# Reading a nanobody's interface with HPr, one substitution at a time

The surface this nanobody covers on HPr, a phosphocarrier protein from Bacillota, is made mostly of helices and their neighboring loops. It mixes nonpolar side chains, including methionines and a valine, with a histidine, arginines and acidic residues.

Target sequence: MITFQYTVKSHMGLHARPASDLSAMARTFSSTITVYSRQRSANVRRIVELMEINVGRNEILLFEIEGSDEQQAADELRRYCERRL

Starting nanobody: EVQLLESGGGEVQPGGSLRLSCAASGFTFSTYYMSWYRQAPGKQREWVSVILPGGETKYAESVKGRFTISRDNAKNTLYLQMSSLRAEDTAVYYCTSEDRGDDYSVYYRAYWGQGTLVTVKP

In silico complex, binder last:
């Protein structure tokens, strides 16, 4: 299992386009990816769950990644966050 | 310039219905993510529904089965049909749009309307 934190920089937070991108990316990996913020969690594959955690700018995301491809998933997820969130 | 203008809010009794509209201009409507958000007094803004560029719709669990999001690309208008309204649905409703992004931007842009008030009388 790999975990990492990311502080959201985007003014709009985890809105529909990033949620859609993250869901699509998560579906390319076999690992389970869970994100936590403010006592809420979401399966990153599920756009509805991502939208409902209501993450905004300056909030901390904690990702938990577990699976056979967890390192690859974590690397892609971190790179996405740094570019778009 | 992107503009979003919401309308259709008002007062309604519990169990009633309203149709919200959001007139959009300044972008290619069919290629954008379009969403509804709402904010009740003293509460955090929350997501309500989204329609994806390909037409797939998603709903927050609290409104699923009662609200229907749709769009008319010919009229550049987003709709939210609300039914079985409850006191907890009282809020200012915001139309939002999010472009696909472009190669020149680090962050995707999102645009907001000024909101339309929906009041469900207790």
């Amino acid at each position: 299992m790999i975990t990492f934190q990311y502080t959201v920089k985007s003014h709009m937070g985890l809105h529909a386009r990033p949620a859609s991108d993250l869901s699509a990316m998560a579906r390319t990996f076999s690992s389970t990816i869970t994100v936590y913020s403010r006592q809420r969690s979401a399966n990153v594959r599920r756009i509805v769950e991502l939208m409902e955690i209501n993450v905004g700018r300056n909030e901390i995301l904690l990702f938990e990644i577990e699976g056979s491809d967890e390192q690859q998933a974590a690397d892609e997820l971190r790179r996405y966050c740094e570019r778009r969130l | 310039e992107v503009q979003l203008l919401e309308s259709g809010g008002g007062e309604v009794q519990p169990g009633g219905s309203l149709r919200l509209s959001c007139a959009a201009s300044g972008f290619t409507f069919s290629t954008y993510y379009m969403s509804w958000y709402r904010q009740a007094p003293g509460k955090q803004r929350e997501w309500v529904s989204v329609i994806l560029p390909g037409g797939e719709t998603k709903y927050a669990e609290s409104v699923k089965g009662r609200f229907t999001i749709s769009r008319d690309n010919a009229k550049n208008t987003l709709y939210l049909q609300m039914s079985s309204l409850r006191a907890e649905d009282t809020a200012v409703y915001y139309c939002t749009s999010e472009d696909r992004g472009d190669d020149y931007s680090v962050y995707y842009r999102a645009y907001w309307g000024q909101g339309t008030l929906v009041t469900v009388k207790p």

Numbering is sequential along each chain and follows no antibody scheme. The structures and outcomes here are computed rather than measured, so read every effect on binding as a prediction. Each mutant is made from, and compared with, the best design so far, called the reference.

## 1. Glutamate 98 to arginine

Changing glutamate 98 to arginine, in the binder's CDR3 loop, gives a large predicted loss. Glu98 rests against the target's His15 and Ala16, and hydrogen bonds to His15 and the backbone of Ala16 and Arg17. The mutant cannot be placed reliably on HPr. A carboxylate accepts hydrogen bonds from backbone NH groups, a job arginine probably cannot take over.

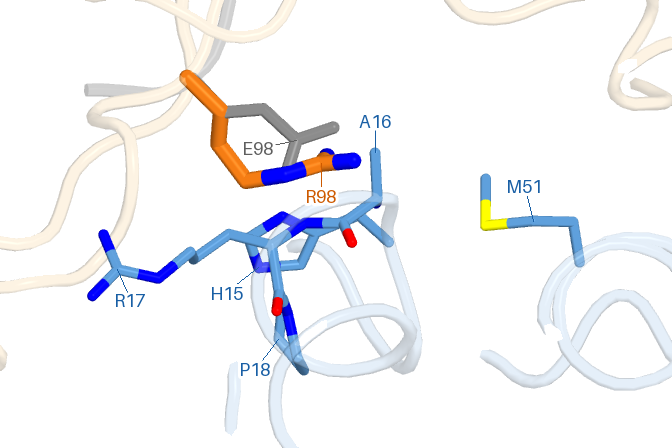
Glutamate 98 (old side chain, gray) to arginine (new, orange), overlaid on the reference pose, with target residues His15, Ala16, Arg17, Pro18 and Met51 in blue. These views use one predicted model apiece and draw its polar contacts as dashes; the text goes by what most predictions agree on, which may be fewer bonds.

## 2. Arginine 100 to glutamate

Replacing arginine 100 with glutamate, also in CDR3, leaves predicted binding about the same. Arg100 makes a backbone hydrogen bond to the target's Arg17, whereas Glu100 only grazes that residue. Reversing the charge brings no net benefit, and the reference stays.

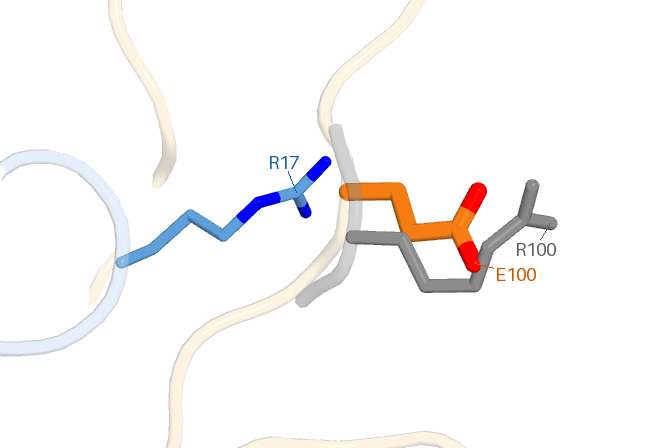
Arginine 100 to glutamate, beside the target's Arg17.

## 3. Arginine 100 to alanine

Trimming arginine 100 to alanine is expected to help. The backbone hydrogen bond to the target's Arg17 remains, so the contacts alone do not explain the gain. Perhaps a short side chain lets the loop settle more easily. This mutant becomes the reference.

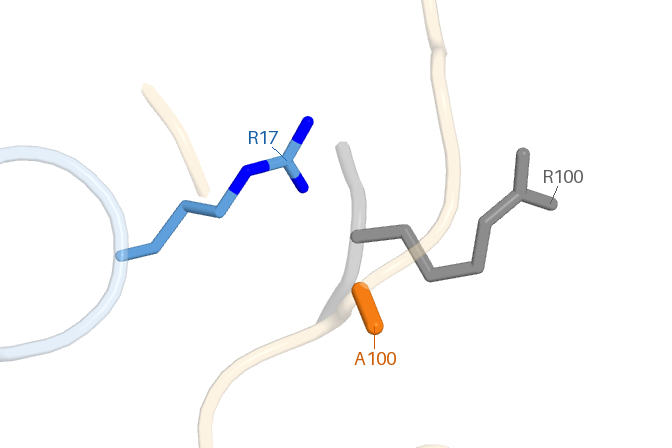
Arginine 100 to alanine, beside the target's Arg17.

## 4. Alanine 100 to methionine

The predicted effect of changing alanine 100 to methionine is negative. Again the backbone bond to the target's Arg17 survives. Long side chains here trail alanine whether positive, negative or neutral, suggesting that size matters more than charge. Ala100 stays.

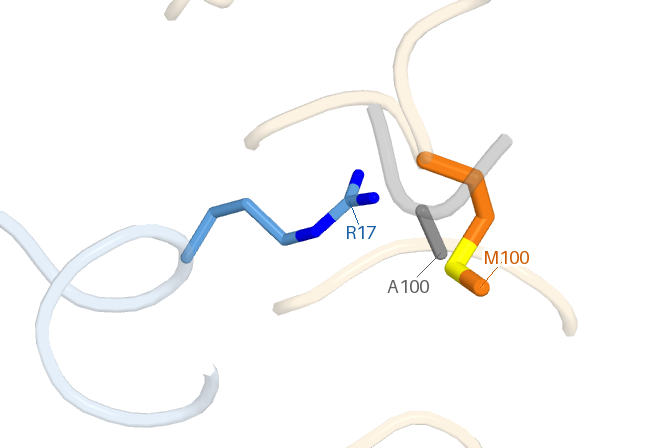
Alanine 100 to methionine, beside the target's Arg17.

## 5. Glutamate 98 to isoleucine

Switching glutamate 98 to isoleucine is expected to hurt badly. A hydrocarbon side chain cannot reproduce glutamate's hydrogen bonds to the target's His15 and adjoining backbone, which may be why no dependable binding arrangement emerges. The reference keeps Glu98.

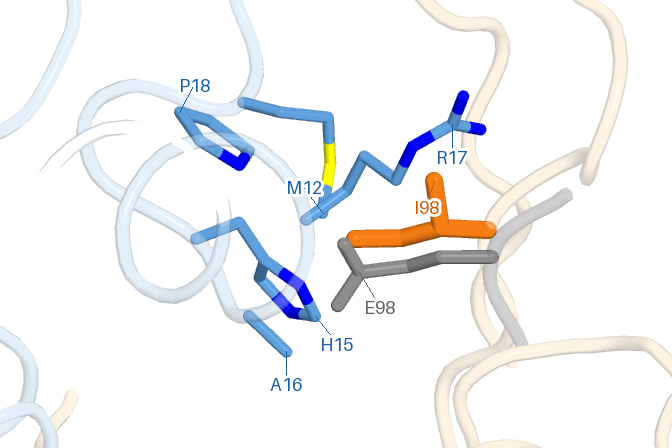
Glutamate 98 to isoleucine, with the target's Met12, His15, Ala16, Arg17 and Pro18.

## 6. Glutamate 98 to tryptophan

A large predicted loss follows from changing glutamate 98 to tryptophan, and the substitution is dropped. The nanobody's position on HPr becomes uncertain. The bulky ring lacks the acceptor oxygens that engage the target's His15, Ala16 and Arg17, and it may also crowd them.

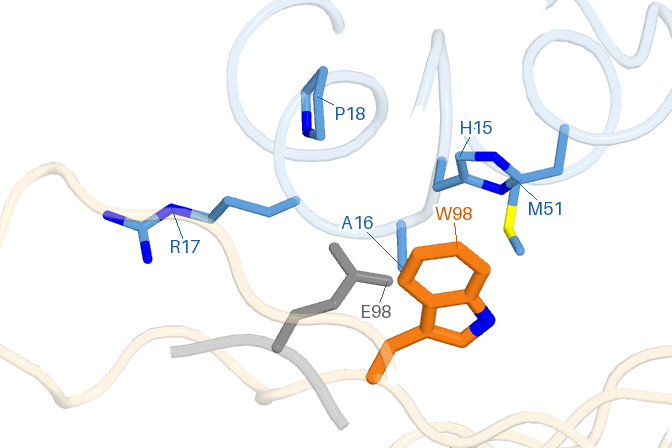
Glutamate 98 to tryptophan, with the target's His15, Ala16, Arg17, Pro18 and Met51.

## 7. Lysine 58 to serine

Shortening lysine 58 to serine, in CDR2, is expected to hurt. Lys58 lies against the target's Ile47 and Val48, which serine scarcely reaches. Lysine's carbon chain probably serves as a nonpolar surface here. Elsewhere, binder Tyr33 loses a hydrogen bond to target Ser20, and binder Tyr108 loses its packing against target Asp21. Lys58 is retained.

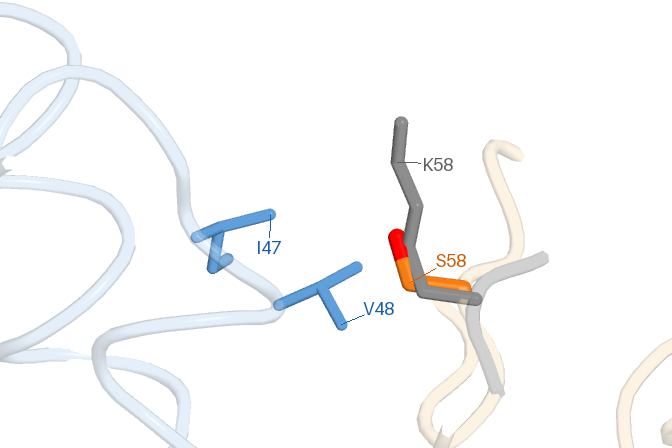
Lysine 58 to serine, near the target's Ile47 and Val48.

## 8. Alanine 110 to valine

Enlarging alanine 110 to valine, in CDR3, brings a predicted gain. Alanine contacts the target's Met12, while valine reaches both Met12 and His15. Its two extra methyl groups seem to fill useful space, even though binder Lys58 stops packing against target Ile47, as does binder Tyr108 against target Asp21. Val110 joins Ala100 in the reference.

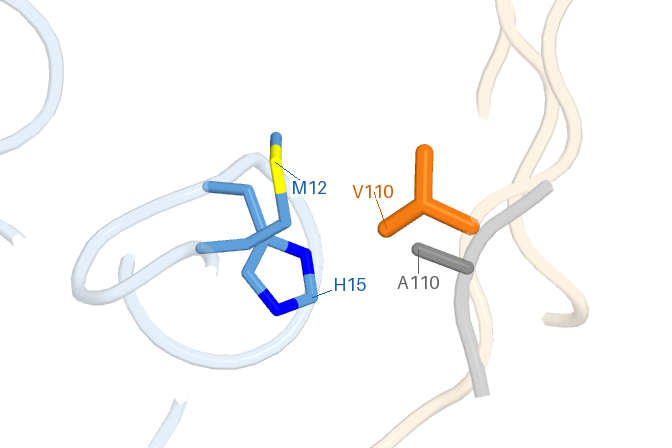
Alanine 110 to valine, with the target's Met12 and His15.

## 9. Glutamate 98 to asparagine

For glutamate 98 to asparagine, the predicted effect is strongly negative, and the reference is unchanged. No trustworthy placement results. Asparagine can hydrogen bond, but it is shorter and uncharged, so polarity alone appears insufficient to engage the target's His15 and nearby backbone.

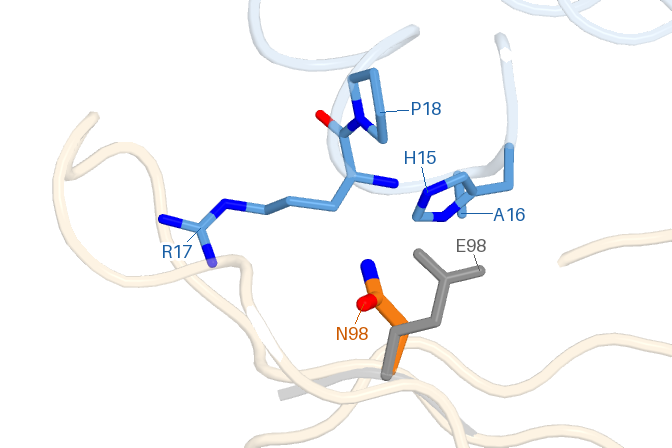
Glutamate 98 to asparagine, overlaid on the reference pose, with the target's His15, Ala16, Arg17 and Pro18.

## 10. Valine 110 to tryptophan

Taking valine 110 to tryptophan produces a predicted loss. The ring still contacts the target's Met12 and His15, but the binder's Trp112 loses its own contact with Met12. An oversized side chain may get in its neighbor's way. Val110 stays.

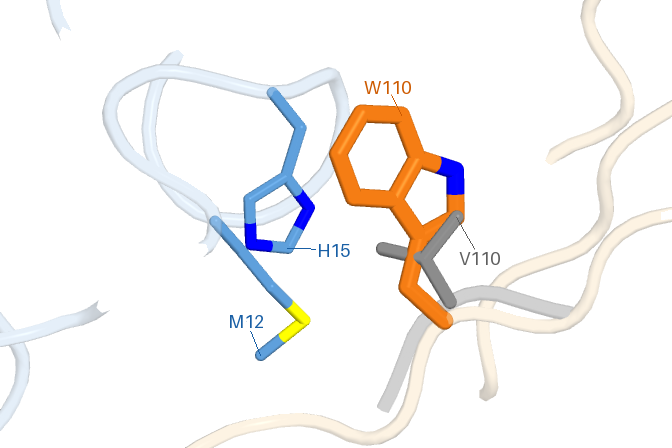
Valine 110 to tryptophan, with the target's Met12 and His15.

## 11. Valine 106 to aspartate

In CDR3, changing valine 106 to aspartate is expected to help. Val106 makes a backbone hydrogen bond to the target's Arg84, whereas Asp106 only brushes Arg83 and Arg84. Meanwhile, binder Tyr108 gains a hydrogen bond to target Arg17. The benefit could come from that bond or from placing a negative charge near two arginines. Asp106 is carried into the reference.

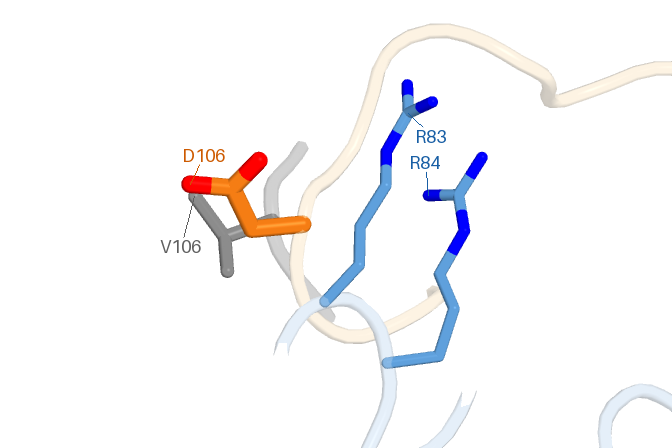
Valine 106 to aspartate, near the target's Arg83 and Arg84.

## 12. Tyrosine 33 to glutamine

Replacing tyrosine 33 with glutamine, in CDR1, causes a large predicted loss. Tyrosine lies against the target's Ala16, Arg17 and Ser20. Glutamine keeps the Arg17 contact and hydrogen bonds to Ser20 and the Ala16 backbone.

The changes spread: binder Lys58, Glu98 and Tyr108 gain contacts, but binder Trp47 loses its packing against target Glu52, and binder Ala100 and Asp102 lose backbone bonds to target Arg17. The aromatic ring may help organize this region in a way the new hydrogen bonds cannot. Tyr33 remains.

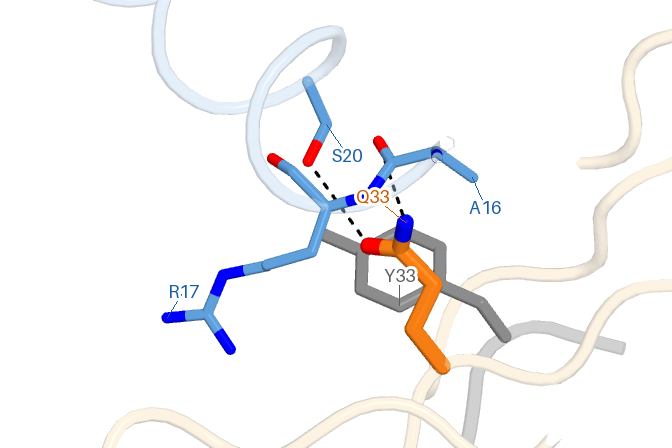
Tyrosine 33 to glutamine, with the target's Ala16, Arg17 and Ser20.

## 13. Glutamate 98 to histidine

Changing glutamate 98 to histidine is expected to hurt severely, so Glu98 stays. As with the other replacements here, the modeled complex is unreliable. Histidine presumably lacks the charge and geometry to bridge the target's His15 and the backbone of Ala16 and Arg17.

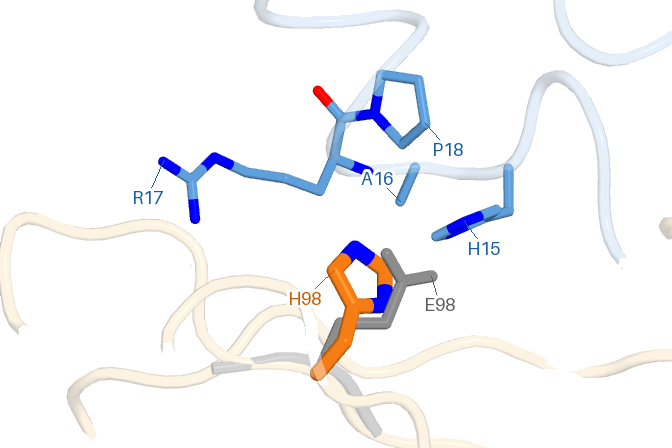
Glutamate 98 to histidine, overlaid on the reference pose, with the target's His15, Ala16, Arg17 and Pro18.

## 14. Tyrosine 59 to alanine

The predicted effect of cutting tyrosine 59 to alanine, in CDR2, is roughly neutral. Either residue only skims the target's Val48, so the ring seems to contribute little to the interface. Binder Ala60 gains a contact with target Glu52, but the reference holds.

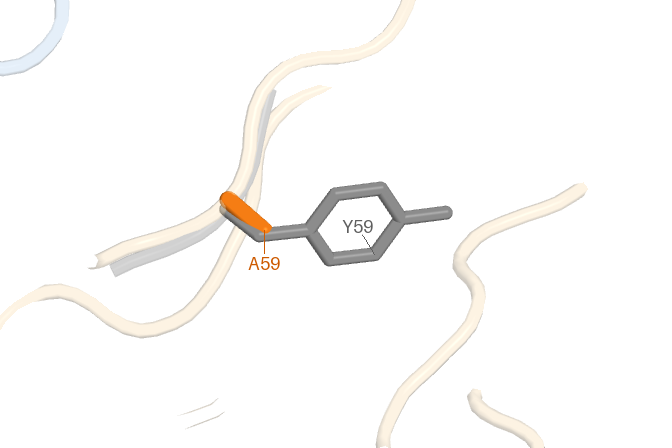
Tyrosine 59 to alanine, with no target residue close enough to draw.

## 15. Glycine 101 to arginine

Swapping glycine 101 to arginine, in CDR3, makes little predicted difference and is not kept. Both residues have only marginal contact with the target's Arg17. The added side chain may simply point toward solvent.

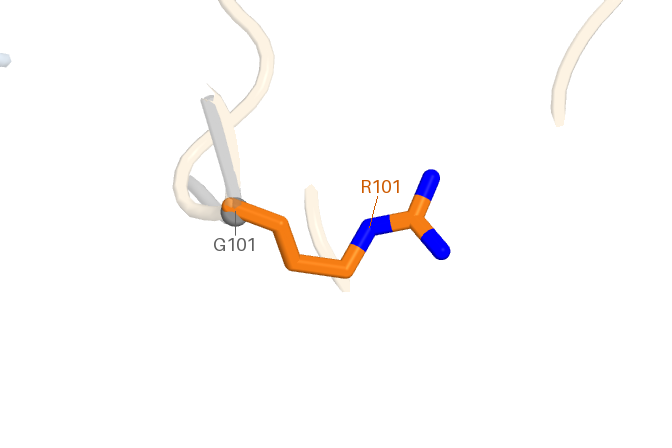
Glycine 101 to arginine, with no target residue near enough to show.

## 16. Valine 110 to alanine

Returning valine 110 to alanine gives a large predicted loss, and Val110 is kept. Alanine retains contact with the target's Met12 but loses His15, supporting the idea that valine fills useful space. A backbone bond to target Arg17 also shifts from binder Asp102 to Gly101, and binder Lys58 regains target Ile47. The loss exceeds the gain in mutant 8, possibly because the loop now carries Asp106.

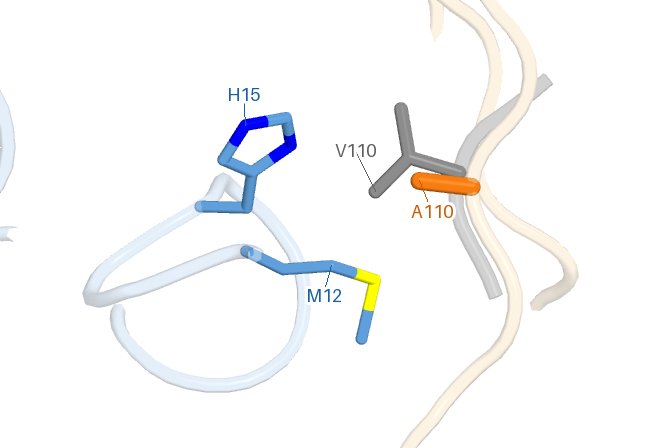
Valine 110 to alanine, with the target's Met12 and His15.

## What HPr wants from a binder

The best design is mutant 11, which combines arginine 100 to alanine, alanine 110 to valine and valine 106 to aspartate. It shows a large predicted gain over the start, with a confidently modeled interface.

Final nanobody: EVQLLESGGGEVQPGGSLRLSCAASGFTFSTYYMSWYRQAPGKQREWVSVILPGGETKYAESVKGRFTISRDNAKNTLYLQMSSLRAEDTAVYYCTSEDAGDDYSDYYRVYWGQGTLVTVKP

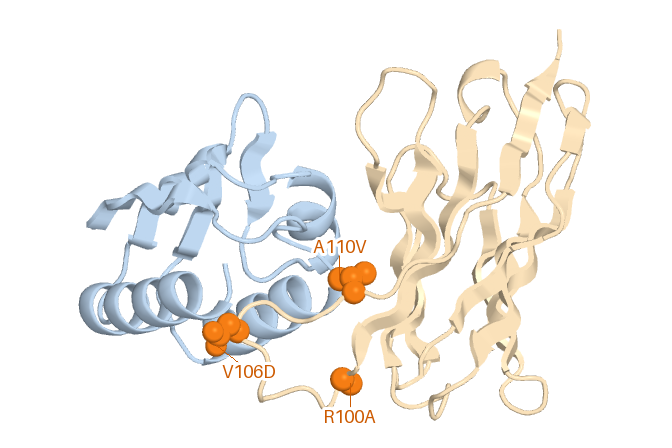
The final complex, with HPr in pale blue, the nanobody in pale orange and side chains that differ from the start as orange spheres.

The predictions most strongly favor a close match to the target's stretch from Met12 to Ser20. On the binder, that means glutamate at 98 for hydrogen bonding, tyrosine's ring at 33, and a medium-sized nonpolar residue such as valine at 110. They also favor a small side chain at 100, aspartate at 106 near the target's Arg83 and Arg84, and lysine's reach at 58 toward the target's Val48.

Other modeled contacts go untested by substitution. Binder Trp47 covers target Val48, Met51 and Glu52, binder Tyr107 and Tyr108 lie against target Arg84, and binder Asp103 forms a salt bridge with target Arg17.

The predictions argue against replacing the binder's Glu98, trading its Tyr33 for glutamine, shortening Lys58 to serine, putting a long side chain at 100, or making 110 very small or very large. Binder positions 59 and 101 appear tolerant, though each is probed by only one substitution.